Editing a nanobody against a Polyporales nucleotidyl transferase domain protein

The target was a polymerase nucleotidyl transferase domain-containing protein from the fungal order Polyporales, and the sequence used may be just one domain of it.

Target sequence: MTRSPTYAEICEVADKAVSIFSDNGYESCLFGSTACALYGVSRCPNDVDLVVLVDEDTEYLKRLLTEENENFYLVRSRNRNANYEVLWYELPPTRRGGSRECKVDILIPGGDLGIPDIPHSYIKRRNGLPVIPPLPLLLMKLQGWTDHRNSSRRDFQEKQYVDVEDIEEMLTIVCNTGTHINSRSLTWLPDDFVSAAQEHVYEYVEEFPQSAMEWEALGFESQELPPKVYKRNPSQKVPITDRRTQLPHGNM

Starting nanobody (VHH): QVQLVESGGGSVQPGGSLRLSCVVSGYTSGIYPIGWFRQVPGKGLEWVSGIFISSGSTYYADSVKGRFTISQDNAKNTVYLQMNSLKPEDTAMYYCAAKDTGDSGYYVTDYWGKGTQVTVSS

Modelled complex:
């Protein structure tokens, strides 16, 4: 048994968290690498990524889990000025008695990630677990790739290469569902979210032109129109500020 | 193993036509996209057109829409790119590429042909 969680352990931890929230009247769904794995992405996640569909303090939500199950525990951030704690789940030890743990990321809609608020009727289920719909999940992975790639922190920049592996597999999976960005089941997505995704698709296809037809099949333009005579002004770019450094967990 | 062989390139005057072929062997998945790409020396790779073999759905880059037509002949395991109204800017090495999802349906591997040269000159 390795120190990293197994896929079965990830699903078990996710189920325990989801069940506790449900018993307390909160709806939640999996996102990030956890959700990707549930859709069939080959990489096993190291963390459980969960969004709780409520306007509530995430620190309160983490404490709720620790109160309901003793295997959930909080660890103070190494930054003493930080106003958050990191949530962990204690796993069975290795055969040699080494400790094992799984990080649990708890988020809410909105915030710096811009997580869309998902209507109950559109939450999907995989392996009995509630999961963000696959096209929004892919678009959030794409946003994550863009953010990592443009980050001022090298450790975040290194994550872009794992993001590409996940995106390549998610593109195939999502295309297999026959979904499209203009599908009636996706009209709840905010216009800003979809517009930002279109910009991220342009950047991604410029780097990975082999992906172009899959994005087209999902309803996105793969290639930006030629620049106007007066070209877009580079000074209109968002300043290089790594919004990922504001996330308590640093993963997506 | 998936193998791709392009043919049909050549030299043509502006306004002329060429038909490229991509013969595919070893491809067995049901949603296996096949695309055409082109590259001018010293420039980046540009996607041109693609087809999803299972659905028959076709897609085109804006630069070729209305001039190029992608099609398939499943009996011959061949994908065609009919290129009409050719322009000097269409001059490039043309590659056929395919995506194989493997037996699991989520493992992804890209396969590329060796390319065929298209030259459009006045």
């Amino acid at each position: 048994m390795t120190r990293s969680p197994t896929y079965a352990e990830i699903c078990e931890v996710a189920d325990k968290a989801v069940s506790i929230f449900s018993d307390n009247g909160y709806e939640s769904c999996l996102f990030g690498s956890t959700a990707c794995a549930l859709y069939g992405v080959s990489r096993c996640p190291n963390d459980v990524d969960l969004v709780v569909l409520v306007d509530e303090d995430t620190e309160y939500l983490k404490r709720l889990l620790t109160e309901e199950n003793e295997n959930f525990y909080l660890v103070r951030s190494r930054n003493r000025n930080a106003n958050y704690e990191v949530l962990w789940y204690e796993l069975p030890p290795t055969r040699r008695g080494g400790s094992r743990e799984c990080k649990v990321d708890i988020l809410i809609p909105g915030g710096d990630l811009g997580i869309p608020d998902i209507p109950h009727s559109y939450i999907k289920r995989r392996n009995g677990l509630p999961v963000i719909p696959p096209l929004p999940l892919l678009l959030m992975k794409l946003q994550g790739w863009t953010d990592h790639r443009n980050s001022s922190r090298r450790d975040f920049q290194e994550k872009q290469y794992v993001d590409v592996e996940d995106i390549e597999e998610m593109l195939t999976i999502v295309c297999n569902t026959g979904t499209h960005i203009n599908s009636r089941s996706l009209t709840w997505l905010p216009d800003d979210f979809v517009s930002a995704a279109q910009e991220h698709v342009y950047e991604y296809v410029e780097e990975f032109p082999q992906s172009a037809m899959e994005w087209e099949a999902l309803g996105f333009e793969s290639q930006e129109l030629p620049p106007k005579v007066y070209k877009r002004n580079p000074s209109q770019k968002v300043p290089i500020t790594d919004r990922r450094t504001q996330l308590p967990h640093g993963n997506m | 193993q998936v193998q791709l062989v392009e043919s049909g390139g050549g030299s043509v005057q502006p306004g002329g036509s060429l038909r490229l072929s991509c013969v595919v062997s070893g491809y067995t998945s049901g949603i296996y996209p096949i695309g055409w790409f082109r590259q001018v020396p010293g420039k980046g790779l540009e996607w041109v057109s693609g087809i999803f073999i299972s659905s028959g759905s076709t897609y085109y880059a804006d630069s070729v829409k209305g001039r190029f037509t992608i099609s398939q002949d499943n009996a011959k395991n061949t994908v065609y790119l009919q290129m009409n109204s050719l322009k000097p800017e269409d001059t490039a090495m043309y590659y056929c590429a395919a995506k194989d999802t493997g037996d699991s349906g989520y493992y992804v591997t890209d396969y590329w042909g060796k390319g065929t040269q298209v030259t459009v000159s006045s």

Residues are numbered sequentially along each chain, not by an antibody scheme. The site lay mainly on two glutamate-rich helical stretches of the target, V164 to N176 and P209 to A217, with neighboring loops at G40 to S42 and E221 to Q223. All structures and outcomes here are predictions from models, and none was checked by experiment. Each round edited the best design so far, called the reference, and was compared with it.

Round 1. The edits were F to W at position 52 and Y to P at position 59 in CDR2, and Y to N at position 106 in CDR3. F52 had rested against target M213, E214 and A217, Y59 against E216 and A217, and Y106 against G40 and S42. The variant underperformed the starting design in silico by a wide margin and could not be placed reliably on the target. A bulkier ring, a backbone-constraining proline and the loss of aromatic surface were all plausible causes, but could not be separated.

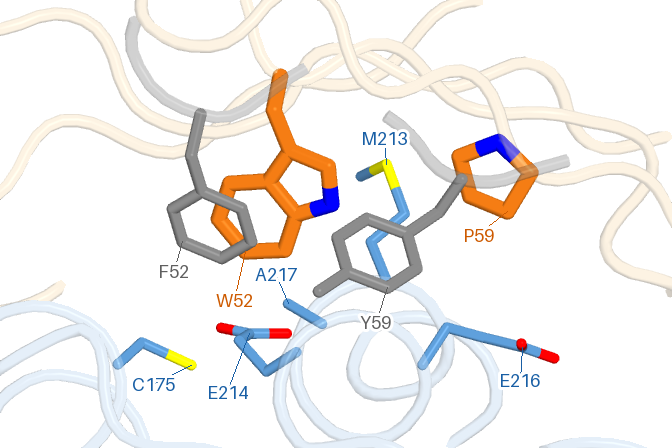
F to W at position 52 and Y to P at position 59 near target M213, E214, E216 and A217, with old side chains gray, new ones orange and target residues blue. Here and below, any dashes link polar atoms that lie close in one sampled model; a bond that most other predictions lack is treated as absent in the text.

Round 2. The edit was I to A at position 51, a CDR2 residue that only grazed target M213. This design heavily underperformed in silico, with no dependable binding mode. So small a contact hardly explained the drop. More likely, the isoleucine supported the nanobody's own fold beneath CDR2.

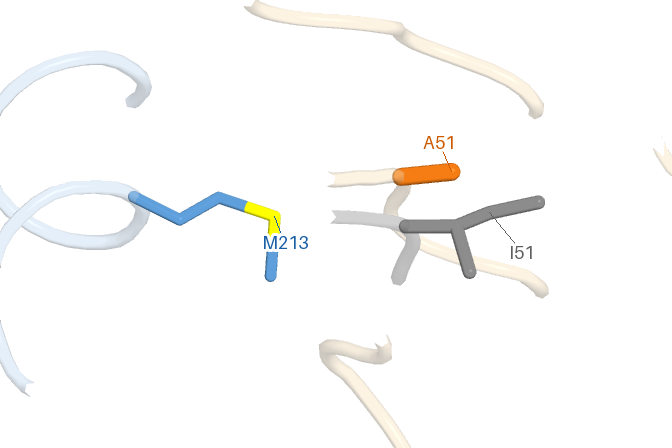
I to A at position 51, beside target M213.

Round 3. I to L at position 31 (CDR1) came with G to D at position 50 (CDR2) and T to Q at position 101 (CDR3). I31 had lain against target N176, while G50 brushed M213 and T101 brushed T172. In silico the combination underperformed badly, and its placement was uncertain. Aspartate may have brought unwelcome bulk and charge next to the nonpolar M213, though no edit was isolated.

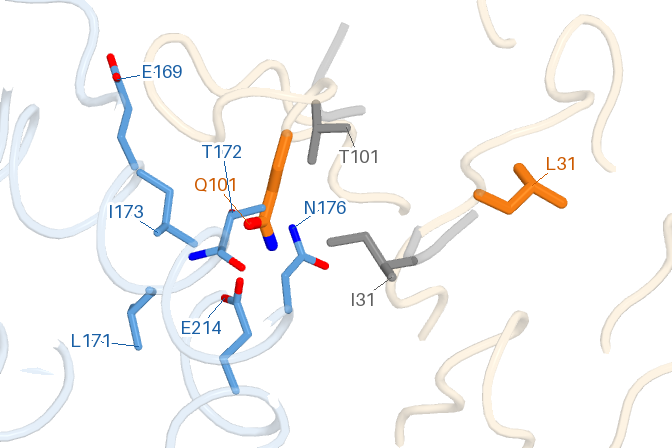
T to Q at position 101 and I to L at position 31, overlaid on the earlier pose near target T172, I173 and N176.

Round 4. In CDR3, the edit was Y to V at position 107, where the tyrosine had no consistent target contact. The variant outperformed the starting design in silico and became the reference. V107 lightly touched target E169, binder Y32 settled against T172, and binder D62 no longer sat close to the similarly charged E221. Removing a large, unengaged ring may have let the nanobody seat better.

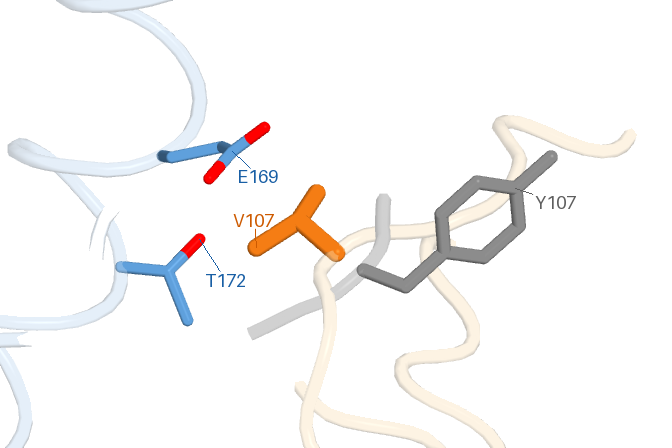
Y to V at position 107 near target E169 and T172, with the old binder overlaid on the new pose.

Round 5. The edit was V to Y at position 108, another CDR3 residue without a lasting hold on the target. The result underperformed the reference in silico. The pose moved, and Y108 only skimmed target T172 and Q210. In this setting, the ring seemed to disturb the fit while adding little contact.

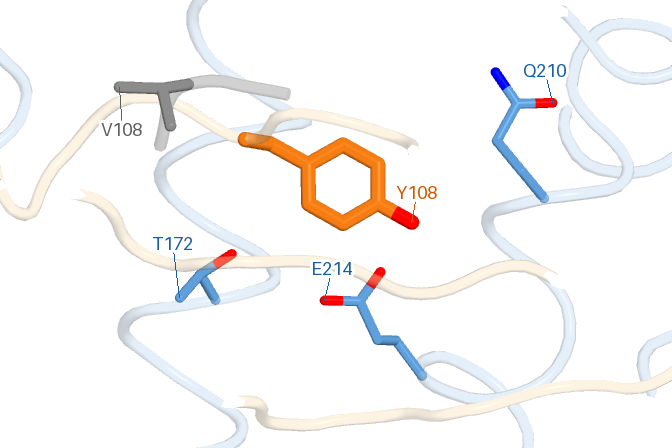
V to Y at position 108 near target T172, Q210 and E214, with the old binder overlaid on the new pose.

Round 6. The edits were Y to R at position 32, I to T at position 51 and Y to R at position 106. In the reference, Y32 leaned on target T172 and E214, I51 grazed M213, and Y106 had no stable contact. Together they underperformed in silico. In a shifted pose, R32 lost hold of the target, T51 still grazed M213 and R106 met S42. Binder V108 and D110 gained contact with E168 and Q210, respectively, but D62 again approached E221. Neither arginine formed a salt bridge on this acidic surface, and losing the Y32 ring may have contributed.

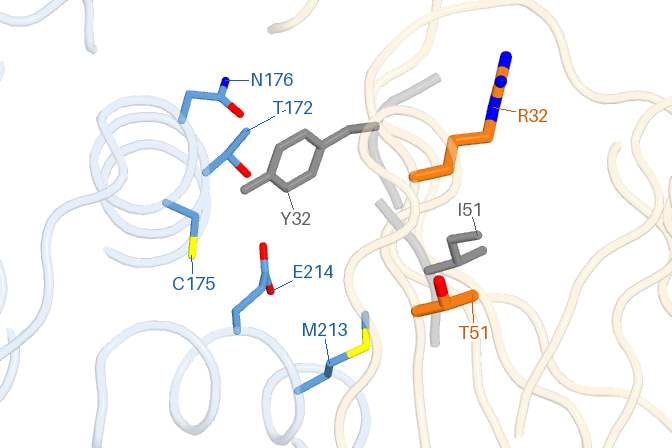
Y to R at position 32 and I to T at position 51, with target T172, N176, M213 and E214.

Round 7. Y to T at position 32 was combined with Y to N at position 59 and T to V at position 101. Y32 had covered target T172 and E214, Y59 had covered E216 and A217, and T101 had just reached T172. The design underperformed sharply in silico, and no trustworthy complex emerged. Small polar side chains probably could not replace the broad surfaces of the tyrosines, although the valine might also have mattered.

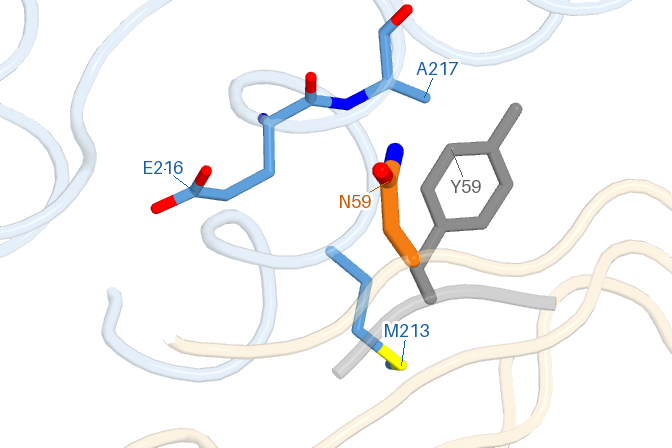
Y to N at position 59, near target M213, E216 and A217.

Round 8. The edit was G to L at position 50, where glycine made marginal contact with target M213. A large underperformance in silico followed, with no reliable pose. Together with round 3, this suggested a shortage of room: glycine's lack of a side chain may leave space for M213 between binder W47 and F52.

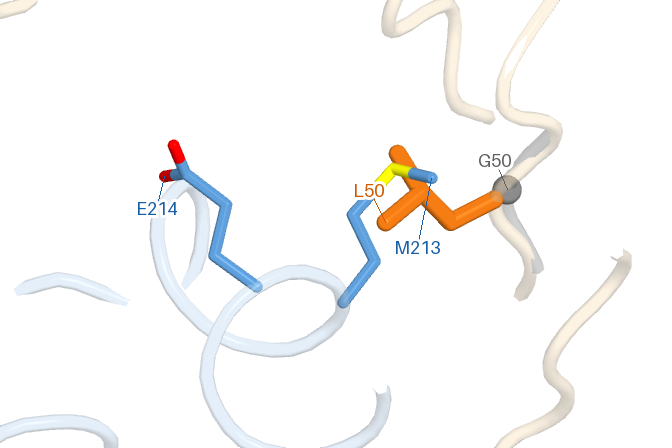
G to L at position 50, overlaid on the earlier pose beside target M213 and E214.

Round 9. The edit was I to V at position 51, at the fringe of target M213. In silico the variant ran about level with the reference and was not adopted. V51 kept the same faint contact. Unlike alanine, valine retains a branched hydrophobic side chain, which was apparently enough to support CDR2.

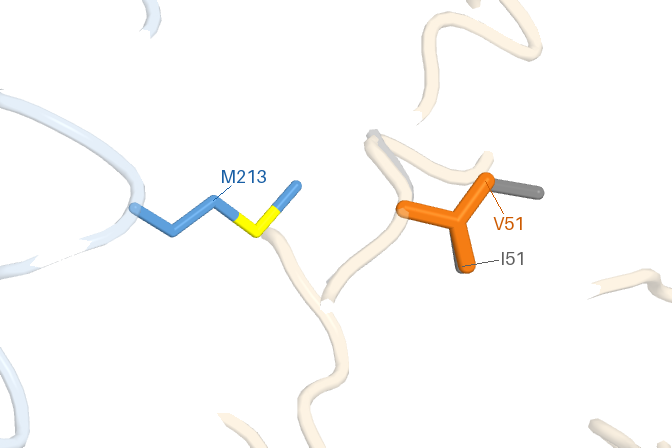
I to V at position 51, next to target M213.

Round 10. The edit was V to H at position 107, where valine lightly touched target E169. Performance in silico was essentially unchanged, so valine stayed. H107 hydrogen-bonded to E169, and the pose shifted. The bond may have been offset by that movement or by the cost of stripping water from the polar groups.

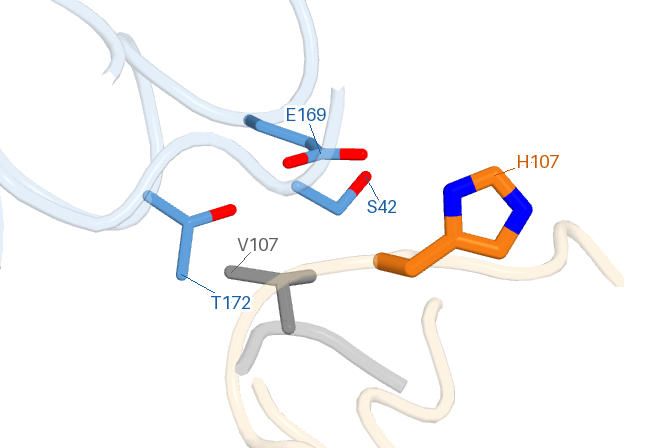
V to H at position 107, with target S42, E169 and T172.

Round 11. The edit was D to Y at position 110, a CDR3 residue in slight contact with target Q210. This variant outperformed the reference in silico by a wide margin and replaced it. Y110 lay against Q210, binder K99 gained a hydrogen bond to the backbone of E168, and binder V108 closed onto E168. The edit probably helped both by removing a negative charge near target glutamates and by offering Q210 a broad ring.

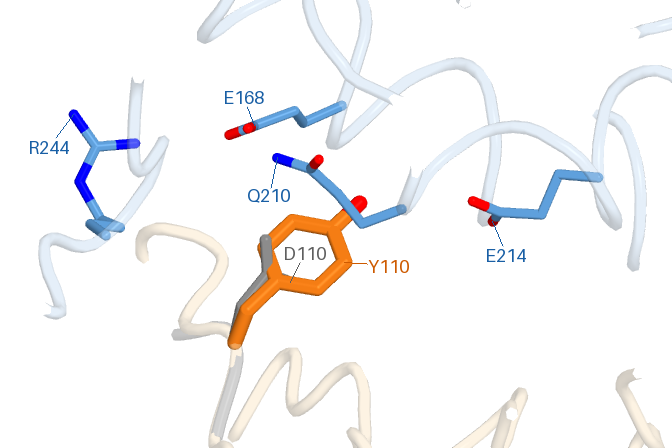
D to Y at position 110 near target E168, Q210 and E214, with the old binder overlaid on the new pose.

Round 12. The edit was Y to I at position 106, where the tyrosine now brushed target S42 and E169. The variant roughly matched the reference in silico and was set aside. I106 nestled against V41, S42 and E169, and binder W112 reached target L247, but binder T101 lost its contact with T172. The gains and the loss appeared to cancel.

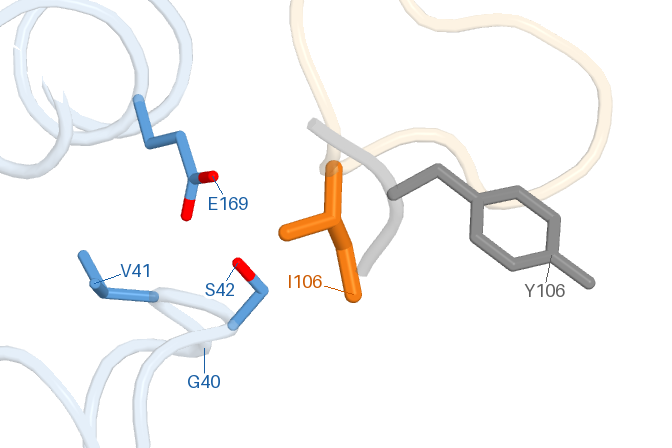
Y to I at position 106 near target V41, S42 and E169, with the old binder overlaid on the new pose.

Round 13. V to Y at position 108 was tried on the newer reference, in which the valine sat against target E168 and E169. It underperformed in silico. Y108 contacted E169 and T172 but not E168. Binder Y110 gained a hydrogen bond to E214, while Y59 lost contact with M213. With these neighbors, the larger ring may have pulled the interface out of alignment.

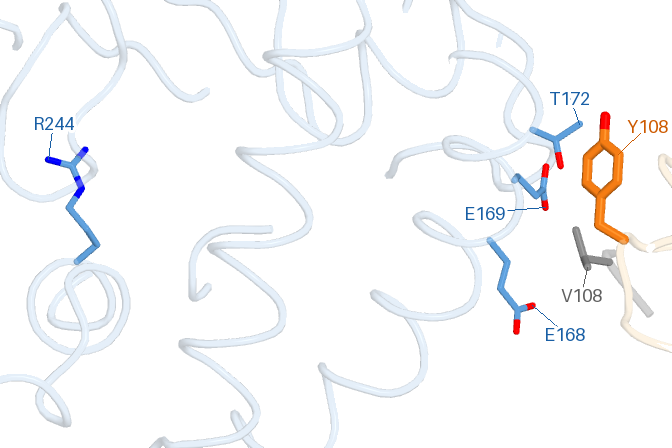
V to Y at position 108, with target E168, E169, T172 and R244.

Round 14. The edit was I to P at position 51, whose isoleucine made only a glancing contact with target M213. The design severely underperformed in silico, and its position on the target was unresolved. Proline lacks a backbone amide hydrogen and suits strands poorly, so it probably disrupted the base of CDR2.

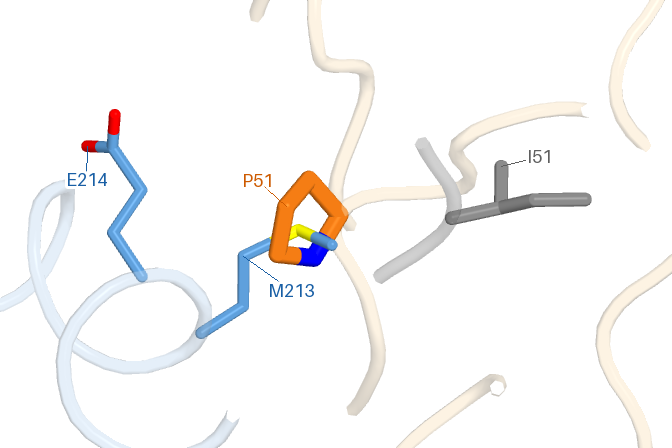
I to P at position 51, overlaid on the earlier pose near target M213 and E214.

Round 15. The edits were P to S at position 33 (CDR1), Y to I at position 106 and V to Y at position 108. P33 had pressed against target M213 and E214, Y106 had brushed S42 and E169, and V108 had rested on E168 and E169. The combination outperformed the reference in silico and was carried forward whole. S33 only grazed M213, I106 met E169 and I173, and Y108 spread across E165, E168 and E169. Binder K99 gained a salt bridge and Y110 a hydrogen bond, both to E168, while T101 lost T172. Neither CDR3 edit had helped alone, and serine was never tried alone, so the gain could not be assigned. Perhaps the edits together allowed a seating that accommodated the tyrosine.

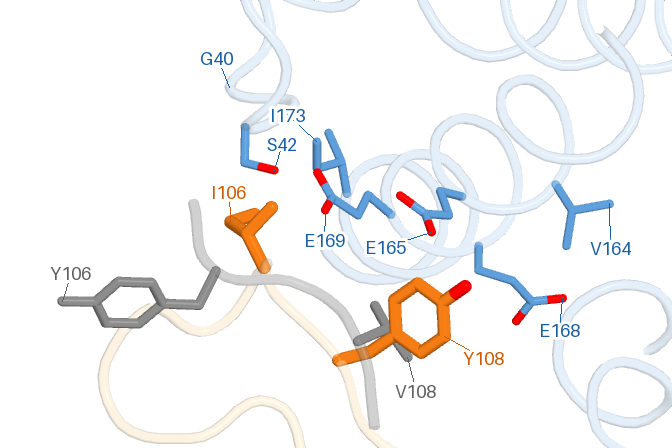
V to Y at position 108 and Y to I at position 106, with target E165, E168, E169 and I173.

Round 16. The edits were Y to N at position 32, G to V at position 105 (CDR3) and Y to K at position 108. Y32 had lain on target T172 and E214, G105 had skimmed T172, and Y108 had covered E165, E168 and E169. In silico this variant underperformed the reference. The pose moved: N32 just reached N176, V105 met I173, and K108 found no steady partner. Binder D62 gained contact with L225, but F37 left P209, and K99 lost its salt bridge and backbone hydrogen bond to E168. Losing the aromatic surfaces was a plausible cause, though the valine could not be excluded.

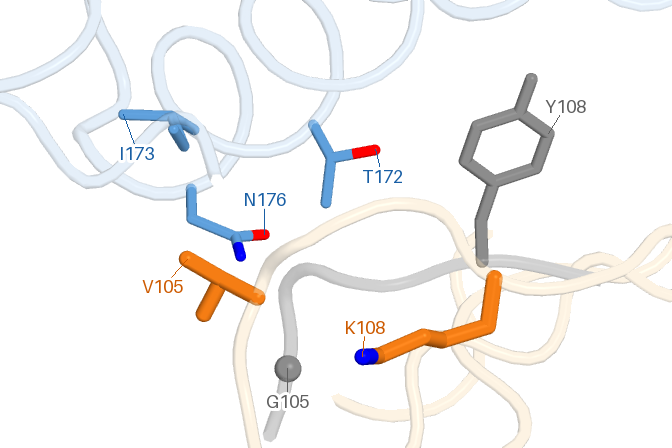
Y to K at position 108 and G to V at position 105 near target T172, I173 and N176, with the old binder overlaid on the new pose.

The best design overall came from round 15. It carried S33, I106, V107, Y108 and Y110, far outperformed the start in silico, and had a confidently predicted interface.

Final nanobody: QVQLVESGGGSVQPGGSLRLSCVVSGYTSGIYSIGWFRQVPGKGLEWVSGIFISSGSTYYADSVKGRFTISQDNAKNTVYLQMNSLKPEDTAMYYCAAKDTGDSGIVYTYYWGKGTQVTVSS

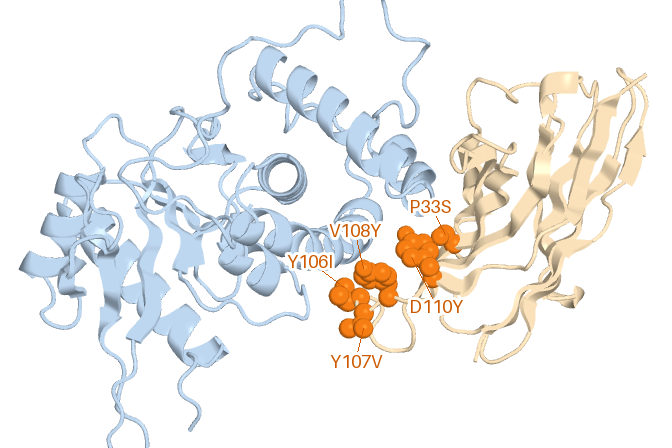
The whole final complex, with the target pale blue, the binder pale orange and side chains that differ from the start as orange spheres.

For this target, the predictions favored a largely aromatic binder surface over the P209 to A217 helix. Framework residues F37, L45 and W112 covered target P209 and Q210 between them. Binder W47, F52 and Y59 surrounded target M213 and its neighbors, and W47 also made a backbone hydrogen bond to Q223. Of these, only F52 and Y59 were edited, always alongside other changes, so their importance was inferred mainly from contacts.

Toward the other helix, the predictions favored rings around a well-placed positive charge. Binder K99, never edited, formed salt bridges with target E168 and E214 and hydrogen-bonded to T172 and the E168 backbone. Y32 covered T172 and E214, and Y110, the largest gain from a single edit, engaged Q210 and E168. Position 107 did better with valine or histidine than with tyrosine. Tyrosine at 108 featured in an improved design only alongside S33 and I106.

The predictions also favored keeping glycine at position 50 and isoleucine or valine at 51. They argued against aspartate at 110, alanine or proline at 51, and, less conclusively, replacing the rings at 32 and 59. Despite the acidic site, the variants that added arginine or lysine formed no salt bridges through those residues and underperformed in silico.